Scientist: The target is a PTS EIIB type-5 domain-containing protein from Bacillota.

Target sequence: MDQPIVCISPGPRGWGIPLEVSISDKRRKIVCIAGGGIHPVAKRIAELSGGEAVDGFTTIVPDAETACVVVNCGGTLRLGLFPKKGLKTVNINPVSPSGPFAAFIKPGIYVSAVGLAQIQVKKEESP

Starting minibinder: QRRVIRMNSRDMDRPYDKAFRIIVRSKKKGLSRKKIRRKLERSARRFYRRMLRKGVSPYAANFLELLKKQAEEILDFYEENEEVIDKAQ

Co-folded model of the target and the binder:
């Protein structure tokens, strides 16, 4: 019910507007498919949101359980795959929307160049 | 003894780029969806076997399933938006 809202801003040379992530009883997973296990960005989002960081290469998480996806993608098809599915997507790399699925990458669903400094709990509730 | 090799950015992107090329080429040839799916599965299995040679553990069995699932999703998205996607080529 009253879950923290984690605000994820684009980093230097990043793309997007701040992305808001919150969890619910059924949508709790922060799925990391960035390579190298669970990236610190995914861990931080999970810590602040109360969600669970998951290594998406060792565990298949249903989309319905996924609160957001963390990628480290250099501008390939994967960049647009998750936004097309309606999944909030956080990219470690600064890449702007590109490639054949770029049309599905809209502000409010994708943010790039995200480091630890870009991840904060939203200070104010909606007015 | 098994070693878990970290997937790097290139390893993560390559199988999806390959899947897209297979879809585009196969559609130009007029291949059925069923035949395209078989080509995508073979491609995913080849990539998975390459990862196994790099030391990806049996826990990575879900990785092959993930690749197959995501390749299927790319095919669906292509078929839904073929005109827009083909212009981006």
């Amino acid at each position: 019910m009253d879950q923290p809202i984690v605000c994820i801003s684009p980093g230097p040379r990043g793309w997007g507007i701040p992305l808001e992530v919150s969890i619910s009883d059924k949508r709790r997973k922060i799925v990391c498919i960035a390579g190298g296990g669970i990236h610190p960005v995914a861990k931080r989002i999970a810590e602040l949101s109360g969600g669970e960081a998951v290594d998406g290469f060792t565990t298949i998480v249903p989309d319905a359980e996924t609160a957001c996806v963390v990628v480290n993608c250099g501008g390939t098809l994967r960049l647009g795959l998750f936004p097309k599915k309606g999944l909030k997507t956080v990219n470690i790399n600064p890449v702007s929307p590109s490639g054949p699925f770029a049309a599905f990458i809209k502000p409010g669903i994708y943010v790039s160049a995200v480091g630890l400094a870009q991840i904060q709990v939203k200070k104010e509730e909606s007015p | 003894q098994r070693r878990v090799i970290r997937m790097n950015s290139r390893d993560m992107d390559r199988p999806y780029d390959k899947a897209f090329r297979i879809i585009v080429r196969s559609k130009k040839k007029g291949l059925s969806r069923k035949k395209i799916r078989r080509k995508l599965e073979r491609s995913a299995r080849r990539f998975y076997r390459r990862m196994l040679r790099k030391g990806v553990s049996p826990y990575a069995a879900n990785f092959l399933e993930l690749l197959k699932k995501q390749a299927e999703e790319i095919l669906d998205f292509y078929e839904e938006n073929e005109e827009v996607i083909d212009k981006a080529q």

All structures and binding changes here are computed predictions, not measurements.

Is the D13F variant, edited in the binder's first helix, a poorer binder than the starting template?

Colleague: Yes, it is predicted to be far poorer, so the template stays. Asp13 forms a salt bridge with target Arg78, whereas the variant has no reliable placement on the target. A bulky, uncharged ring probably suits this polar spot badly.

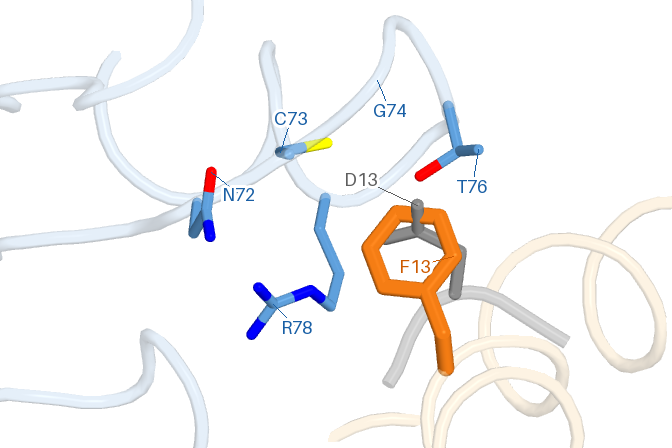
D13F near target Thr76 and Arg78, with the variant laid onto the earlier pose, the old side chain gray, the new one orange and target residues blue. In every panel, a dashed line is a polar contact in that particular model; the description keeps to bonds found in a majority of the models.

Scientist: Consider F77I, in helix 3. Does it raise, lower or preserve binding?

Colleague: It raises predicted binding and becomes the template. Phe77 lies against target Leu81, Lys84, Lys85 and Phe101; isoleucine keeps Lys84 and Phe101 and reaches Phe104. Binder Tyr16 now meets target Leu81, and binder Ile85 meets Phe104. The smaller side chain may let the surfaces settle together.

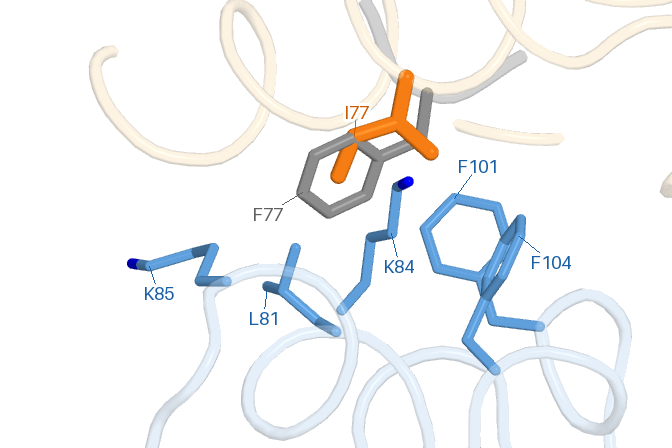
F77I among target Leu81, Lys84, Lys85, Phe101 and Phe104.

Scientist: Rank M12I, in helix 1, plus I77G against the template. Which binds more strongly?

Colleague: The template, by a wide predicted margin. Ile12 retains methionine's contacts with target Phe57 and Arg78, but Gly77 only grazes Lys84 and Phe101, and binder Tyr16 leaves Leu81. Glycine removes hydrophobic surface and tends to weaken helices, making it the likelier cause, though the edits are not separated.

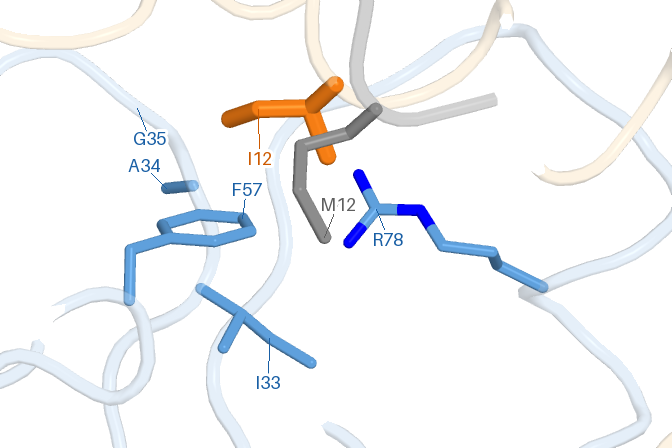
M12I beside target Ile33, Phe57 and Arg78.

Scientist: Would you expect E73D, in helix 3, to help the binder engage?

Colleague: No, predicted engagement seems unaffected, and the template stays. Aspartate gives up glutamate's packing against target Lys85 but keeps the salt bridge, and both acids lie near the like-charged target Asp63. Charge may matter more than length here.

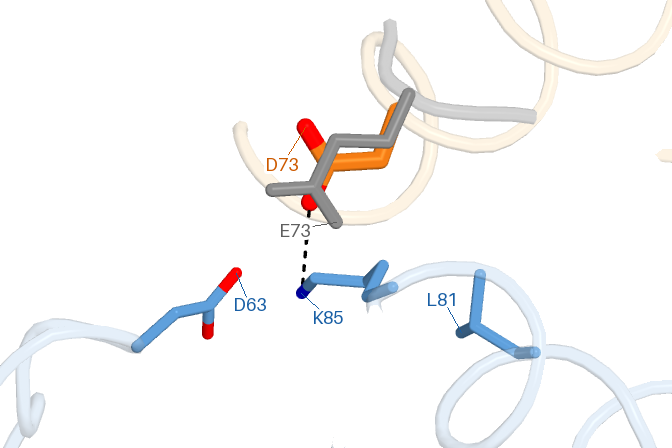
E73D near target Asp63, Leu81 and Lys85.

Scientist: Are D17V and F20L, both in helix 1, an upgrade?

Colleague: More of a predicted sidegrade, so neither is kept. Asp17 hydrogen-bonds to the backbone of target Leu77, while valine just brushes Thr76. Leu20 covers target Leu77 and Pro100 as phenylalanine does, and binder Ala88 picks up Pro100. That patch apparently accepts a nonaromatic hydrophobic partner.

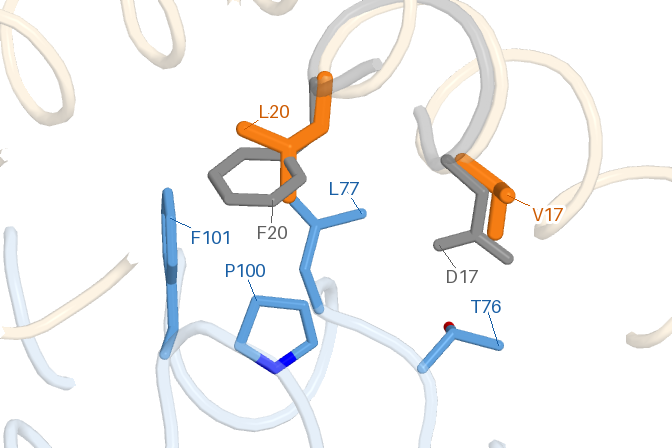
D17V and F20L by target Thr76, Leu77, Pro100 and Phe101.

Scientist: Is D13E with Y59L, in helix 3, predicted to be the better binder?

Colleague: No, it is predicted comparable, and the template stands. Glu13 still rests on target Thr76 but loses aspartate's hydrogen bond to it and the salt bridge to Arg78. Tyr59 rests on target Thr58, whereas leucine skims Phe57 and Thr58. So losing that salt bridge may not fully explain D13F; the ring itself could be the trouble.

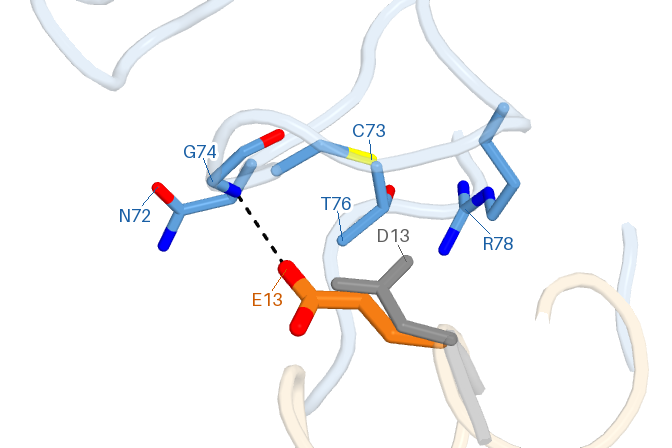
D13E near target Gly74, Thr76 and Arg78.

Scientist: Take N8T, in the opening loop, with Q70H, in helix 3. Is that a poorer binder?

Colleague: No, it is predicted to be better, and both edits enter the template. Neither residue at binder position 8 has a lasting contact. Gln70 touches target Leu81, while histidine spans Leu81 and Phe82, and binder Ile74 also gains Leu81. A flat ring plausibly suits this hydrophobic patch, though Thr8 could contribute indirectly.

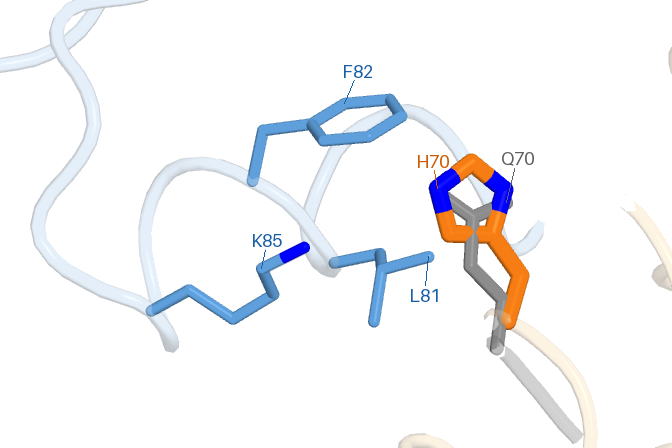
Q70H beside target Leu81, Phe82 and Lys85.

Scientist: What does A60H, in helix 3, do to binding?

Colleague: It preserves predicted binding and is not adopted. Alanine and histidine both merely brush target Phe57 and Thr58, so the extra bulk seems to find little use. Elsewhere, binder Arg6 gains a hydrogen bond to the backbone of target Gly36, and binder Tyr16 loses target Leu77.

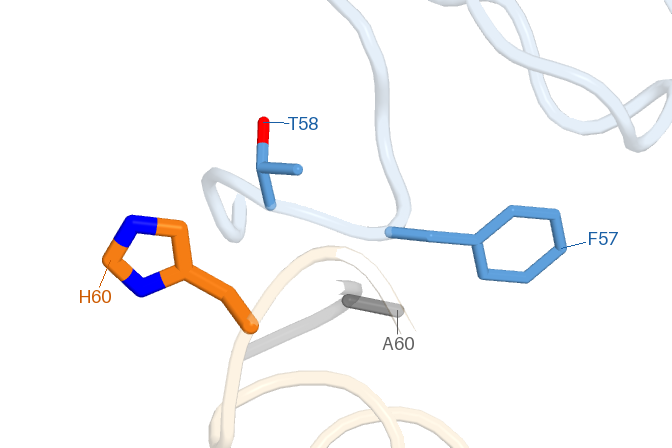
A60H beside target Phe57 and Thr58.

Scientist: Which binds more strongly, the template or D13F with I77Q?

Colleague: The template is predicted to be far stronger, and the variant cannot be placed with confidence. The edits replace Asp13, which bonds to target Thr76 and Arg78, and Ile77, which fits against Lys84, Phe101 and Phe104. D13F is already damaging alone, so glutamine's share is unknown.

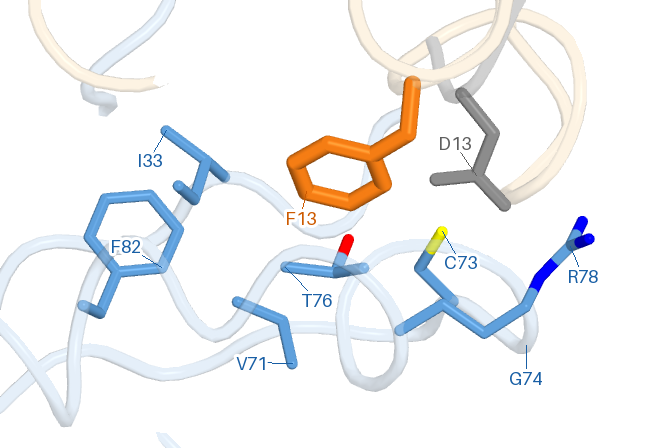
D13F near target Cys73, Thr76, Arg78 and Phe82.

Scientist: Should I77L alone help engagement?

Colleague: No, it should hinder it greatly, so Ile77 stays. Leucine keeps target Lys84 and Phe101 but misses Phe104. Binder Tyr16 and Ile74 both lose target Leu81, and binder Asp17 loses its bond to the target backbone. Since leucine and isoleucine are isomers, shape probably decides this: branching close to the backbone may seat both helices better.

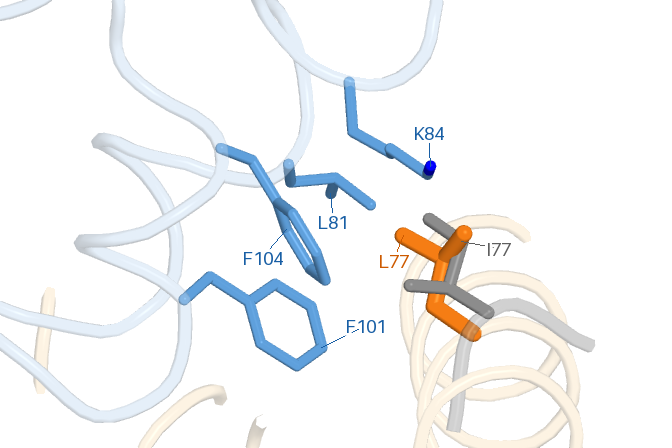
I77L among target Leu81, Lys84, Phe101 and Phe104.

Scientist: Is Y59S with N81Q, both in helix 3, an upgrade?

Colleague: No, a sidegrade in the predictions, leaving the template as it is. Ser59 sits against target Thr58, which tyrosine only grazes in this template. Gln81 leans on target Phe104 just as asparagine does, suggesting either amide will serve. Binder Tyr16 loses target Leu77 with no evident net cost.

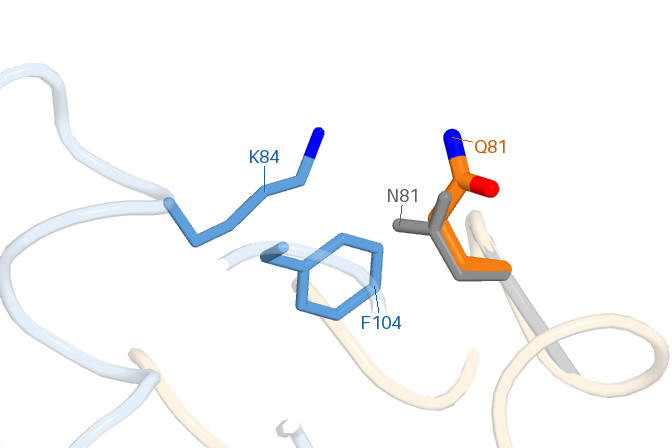
N81Q beside target Lys84 and Phe104.

Scientist: Is M12V with E73D predicted better?

Colleague: No, comparable, and it is set aside. Val12 loses methionine's reach to target Ile33 but holds Phe57 and Arg78. Asp73 keeps both the packing and the salt bridge with target Lys85. Tolerance of a branched residue at binder position 12 adds to the suspicion that glycine drives the earlier M12I and I77G result.

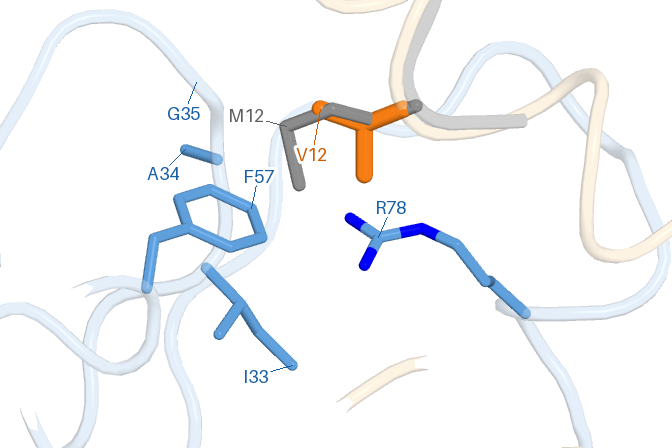
M12V near target Ile33, Phe57 and Arg78.

Scientist: Does Y16R, in helix 1, make a poorer binder?

Colleague: Yes, a much poorer one in the prediction, so Tyr16 remains. Its ring lies across target Leu77, Arg78 and Leu81. Arginine keeps only Arg78, bringing positive charges together, and binder Ile74 loses Leu81 too. Repulsion and lost hydrophobic cover probably both contribute.

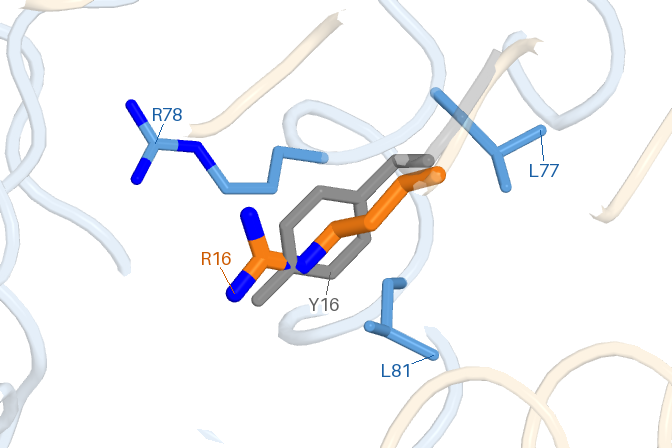
Y16R by target Leu77, Arg78 and Leu81.

Scientist: Consider F63Q and V84E, both in helix 3. Do they raise, lower or preserve binding?

Colleague: They preserve it, as modelled, and are not carried forward. Gln63 meets target Phe57 as phenylalanine does, and Glu84, like valine, hardly reaches target Ala103. Binder Arg6 gains target Gly37 and a salt bridge to Asp55, and binder Ser9 hydrogen-bonds to Arg78, without net benefit. Both edited sites seem to tolerate polar side chains.

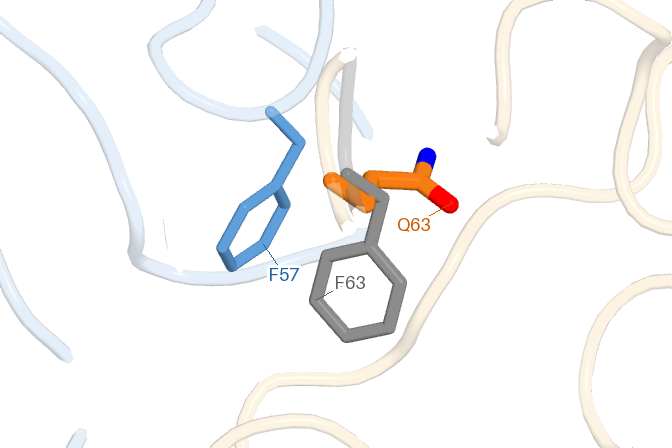
F63Q beside target Phe57.

Scientist: Rank K28R, in helix 1, plus N62M, in helix 3, against the template.

Colleague: The variant appears stronger in the prediction and becomes the template. Binder position 28 has no stable contact either way. Asn62 hydrogen-bonds to the backbone of target Phe57 and Thr58 and touches Ile60; methionine trades those bonds for packing against Phe57, Thr58 and Ile60. Binder Arg6 and Met7 gain hydrogen bonds to the backbone of target Gly36 and Gly35 respectively, while binder Ile74 loses Leu81. A flexible hydrophobic chain plausibly suits this loop, but Arg28 may share the credit.

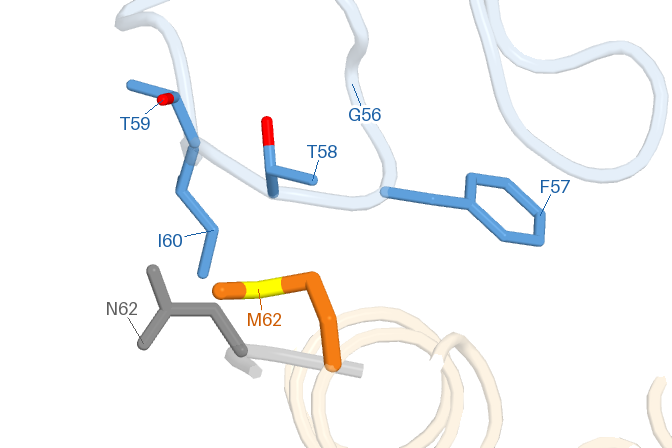
N62M at the target loop carrying Phe57, Thr58 and Ile60.

Scientist: Would you expect Y59K with L66F, in helix 3, to help?

Colleague: No, it should hinder engagement, so the template holds. Tyr59 now lies on target Gly36 and Phe57, and lysine makes no lasting contact. Leu66 sits against target Phe57 and Ile60, whereas phenylalanine shifts to Ile33 and Gly56. Binder Met7 loses target Gly35, and binder Met12 loses Ala34. The larger ring may disturb the fit, though neither edit is isolated.

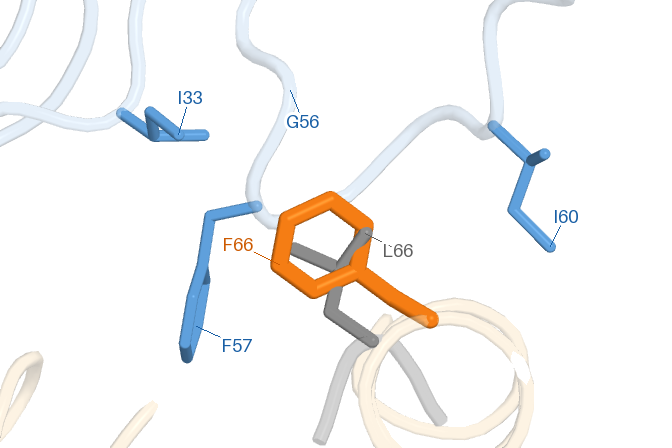
L66F among target Ile33, Gly56, Phe57 and Ile60.

Scientist: Is Y59N with Q89Y, at the binder's C-terminus, an upgrade?

Colleague: No, a predicted downgrade, and both are dropped. Asn59 only skims target Phe57 and Thr58, giving up tyrosine's packing, and binder Met7 loses Gly35 and Phe57. Tyr89 reaches target Pro100, where glutamine has no steady partner, but the added contact brings no overall gain.

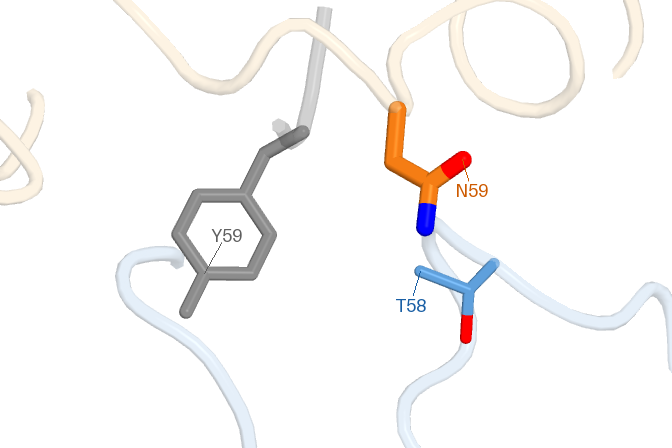
Y59N near target Thr58, with the old binder laid onto the new pose.

Scientist: Is E73R predicted to be the better binder?

Colleague: No, far worse, with no dependable pose, so Glu73 stays. Glutamate forms a salt bridge with target Lys85 despite the nearby Asp63. Arginine might seem a match for that aspartate, but with E73D tolerated, the likelier reading is that pairing with the lysine matters more.

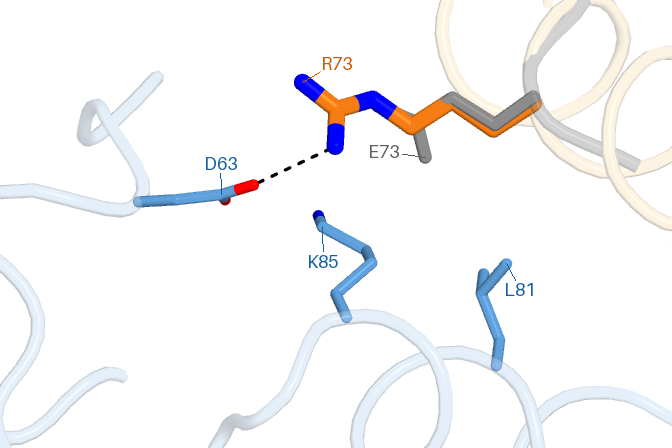
E73R near target Asp63, Leu81 and Lys85.

Scientist: Is M12A with Y59V a poorer binder?

Colleague: No, it is predicted equivalent, and the template is unchanged. Met12 touches target Ala34, Gly35, Phe57 and Arg78; alanine keeps only Phe57. Val59 loses tyrosine's contacts. Binder Met7 moves its backbone bond from target Gly35 to Gly36, and binder Asp13 loses Gly74, while binder Phe20 and Met62 gain target Phe101 and Thr59 respectively. These shifts may compensate, but they also mean that losing Tyr59 and the Gly35 contact does not by itself explain the Y59K and Y59N variants.

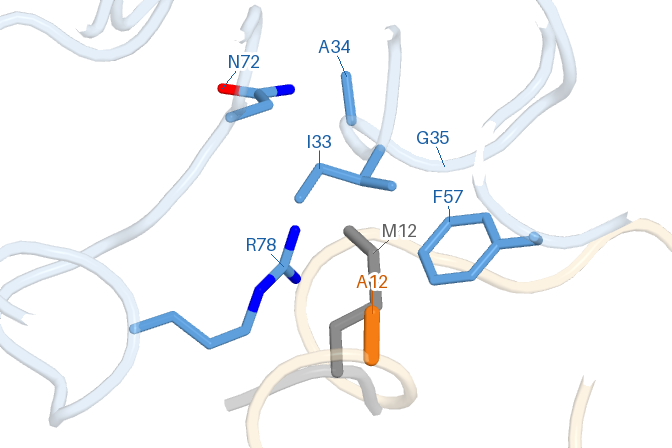
M12A near target Ala34, Gly35, Phe57 and Arg78.

Scientist: Which design is best overall?

Colleague: The current template, carrying N8T, K28R, N62M, Q70H and F77I. It is predicted to bind far better than the start, with a confidently modelled interface.

Final sequence: QRRVIRMTSRDMDRPYDKAFRIIVRSKRKGLSRKKIRRKLERSARRFYRRMLRKGVSPYAAMFLELLKKHAEEILDIYEENEEVIDKAQ

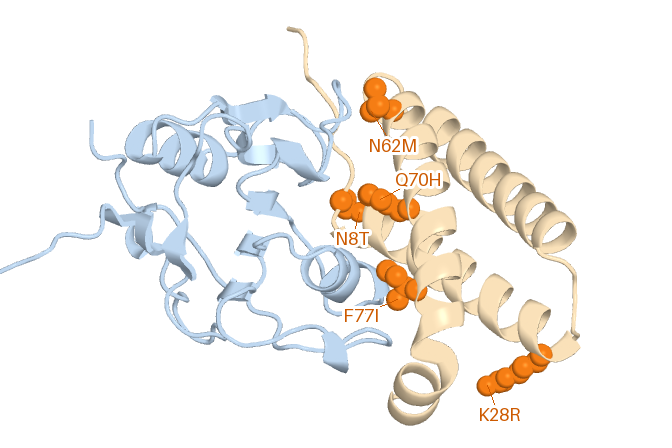
The final complex, with the target pale blue, the binder pale orange and side chains that differ from the start as orange spheres.

Scientist: What does this target want from a binder?

Colleague: The predictions favor close-fitting hydrophobic contacts supported by well-placed acids. The clearest preferences are isoleucine at binder position 77, against target Lys84, Phe101 and Phe104; tyrosine at 16, across target Leu77, Arg78 and Leu81; an acid at 13, by target Thr76 and Arg78; and an acid at 73, facing target Lys85.

They also favor His70 against target Leu81 and Phe82, and Met62 with Leu66 around target Phe57 and Ile60, though that evidence comes from paired edits. Binder positions 12, 17, 20, 60, 63, 81 and 84 look more forgiving, while results at 59 are mixed.

They argue against phenylalanine at 13, arginine at 16 or 73, and leucine at 77, and less certainly against glycine at 77 or phenylalanine at 66.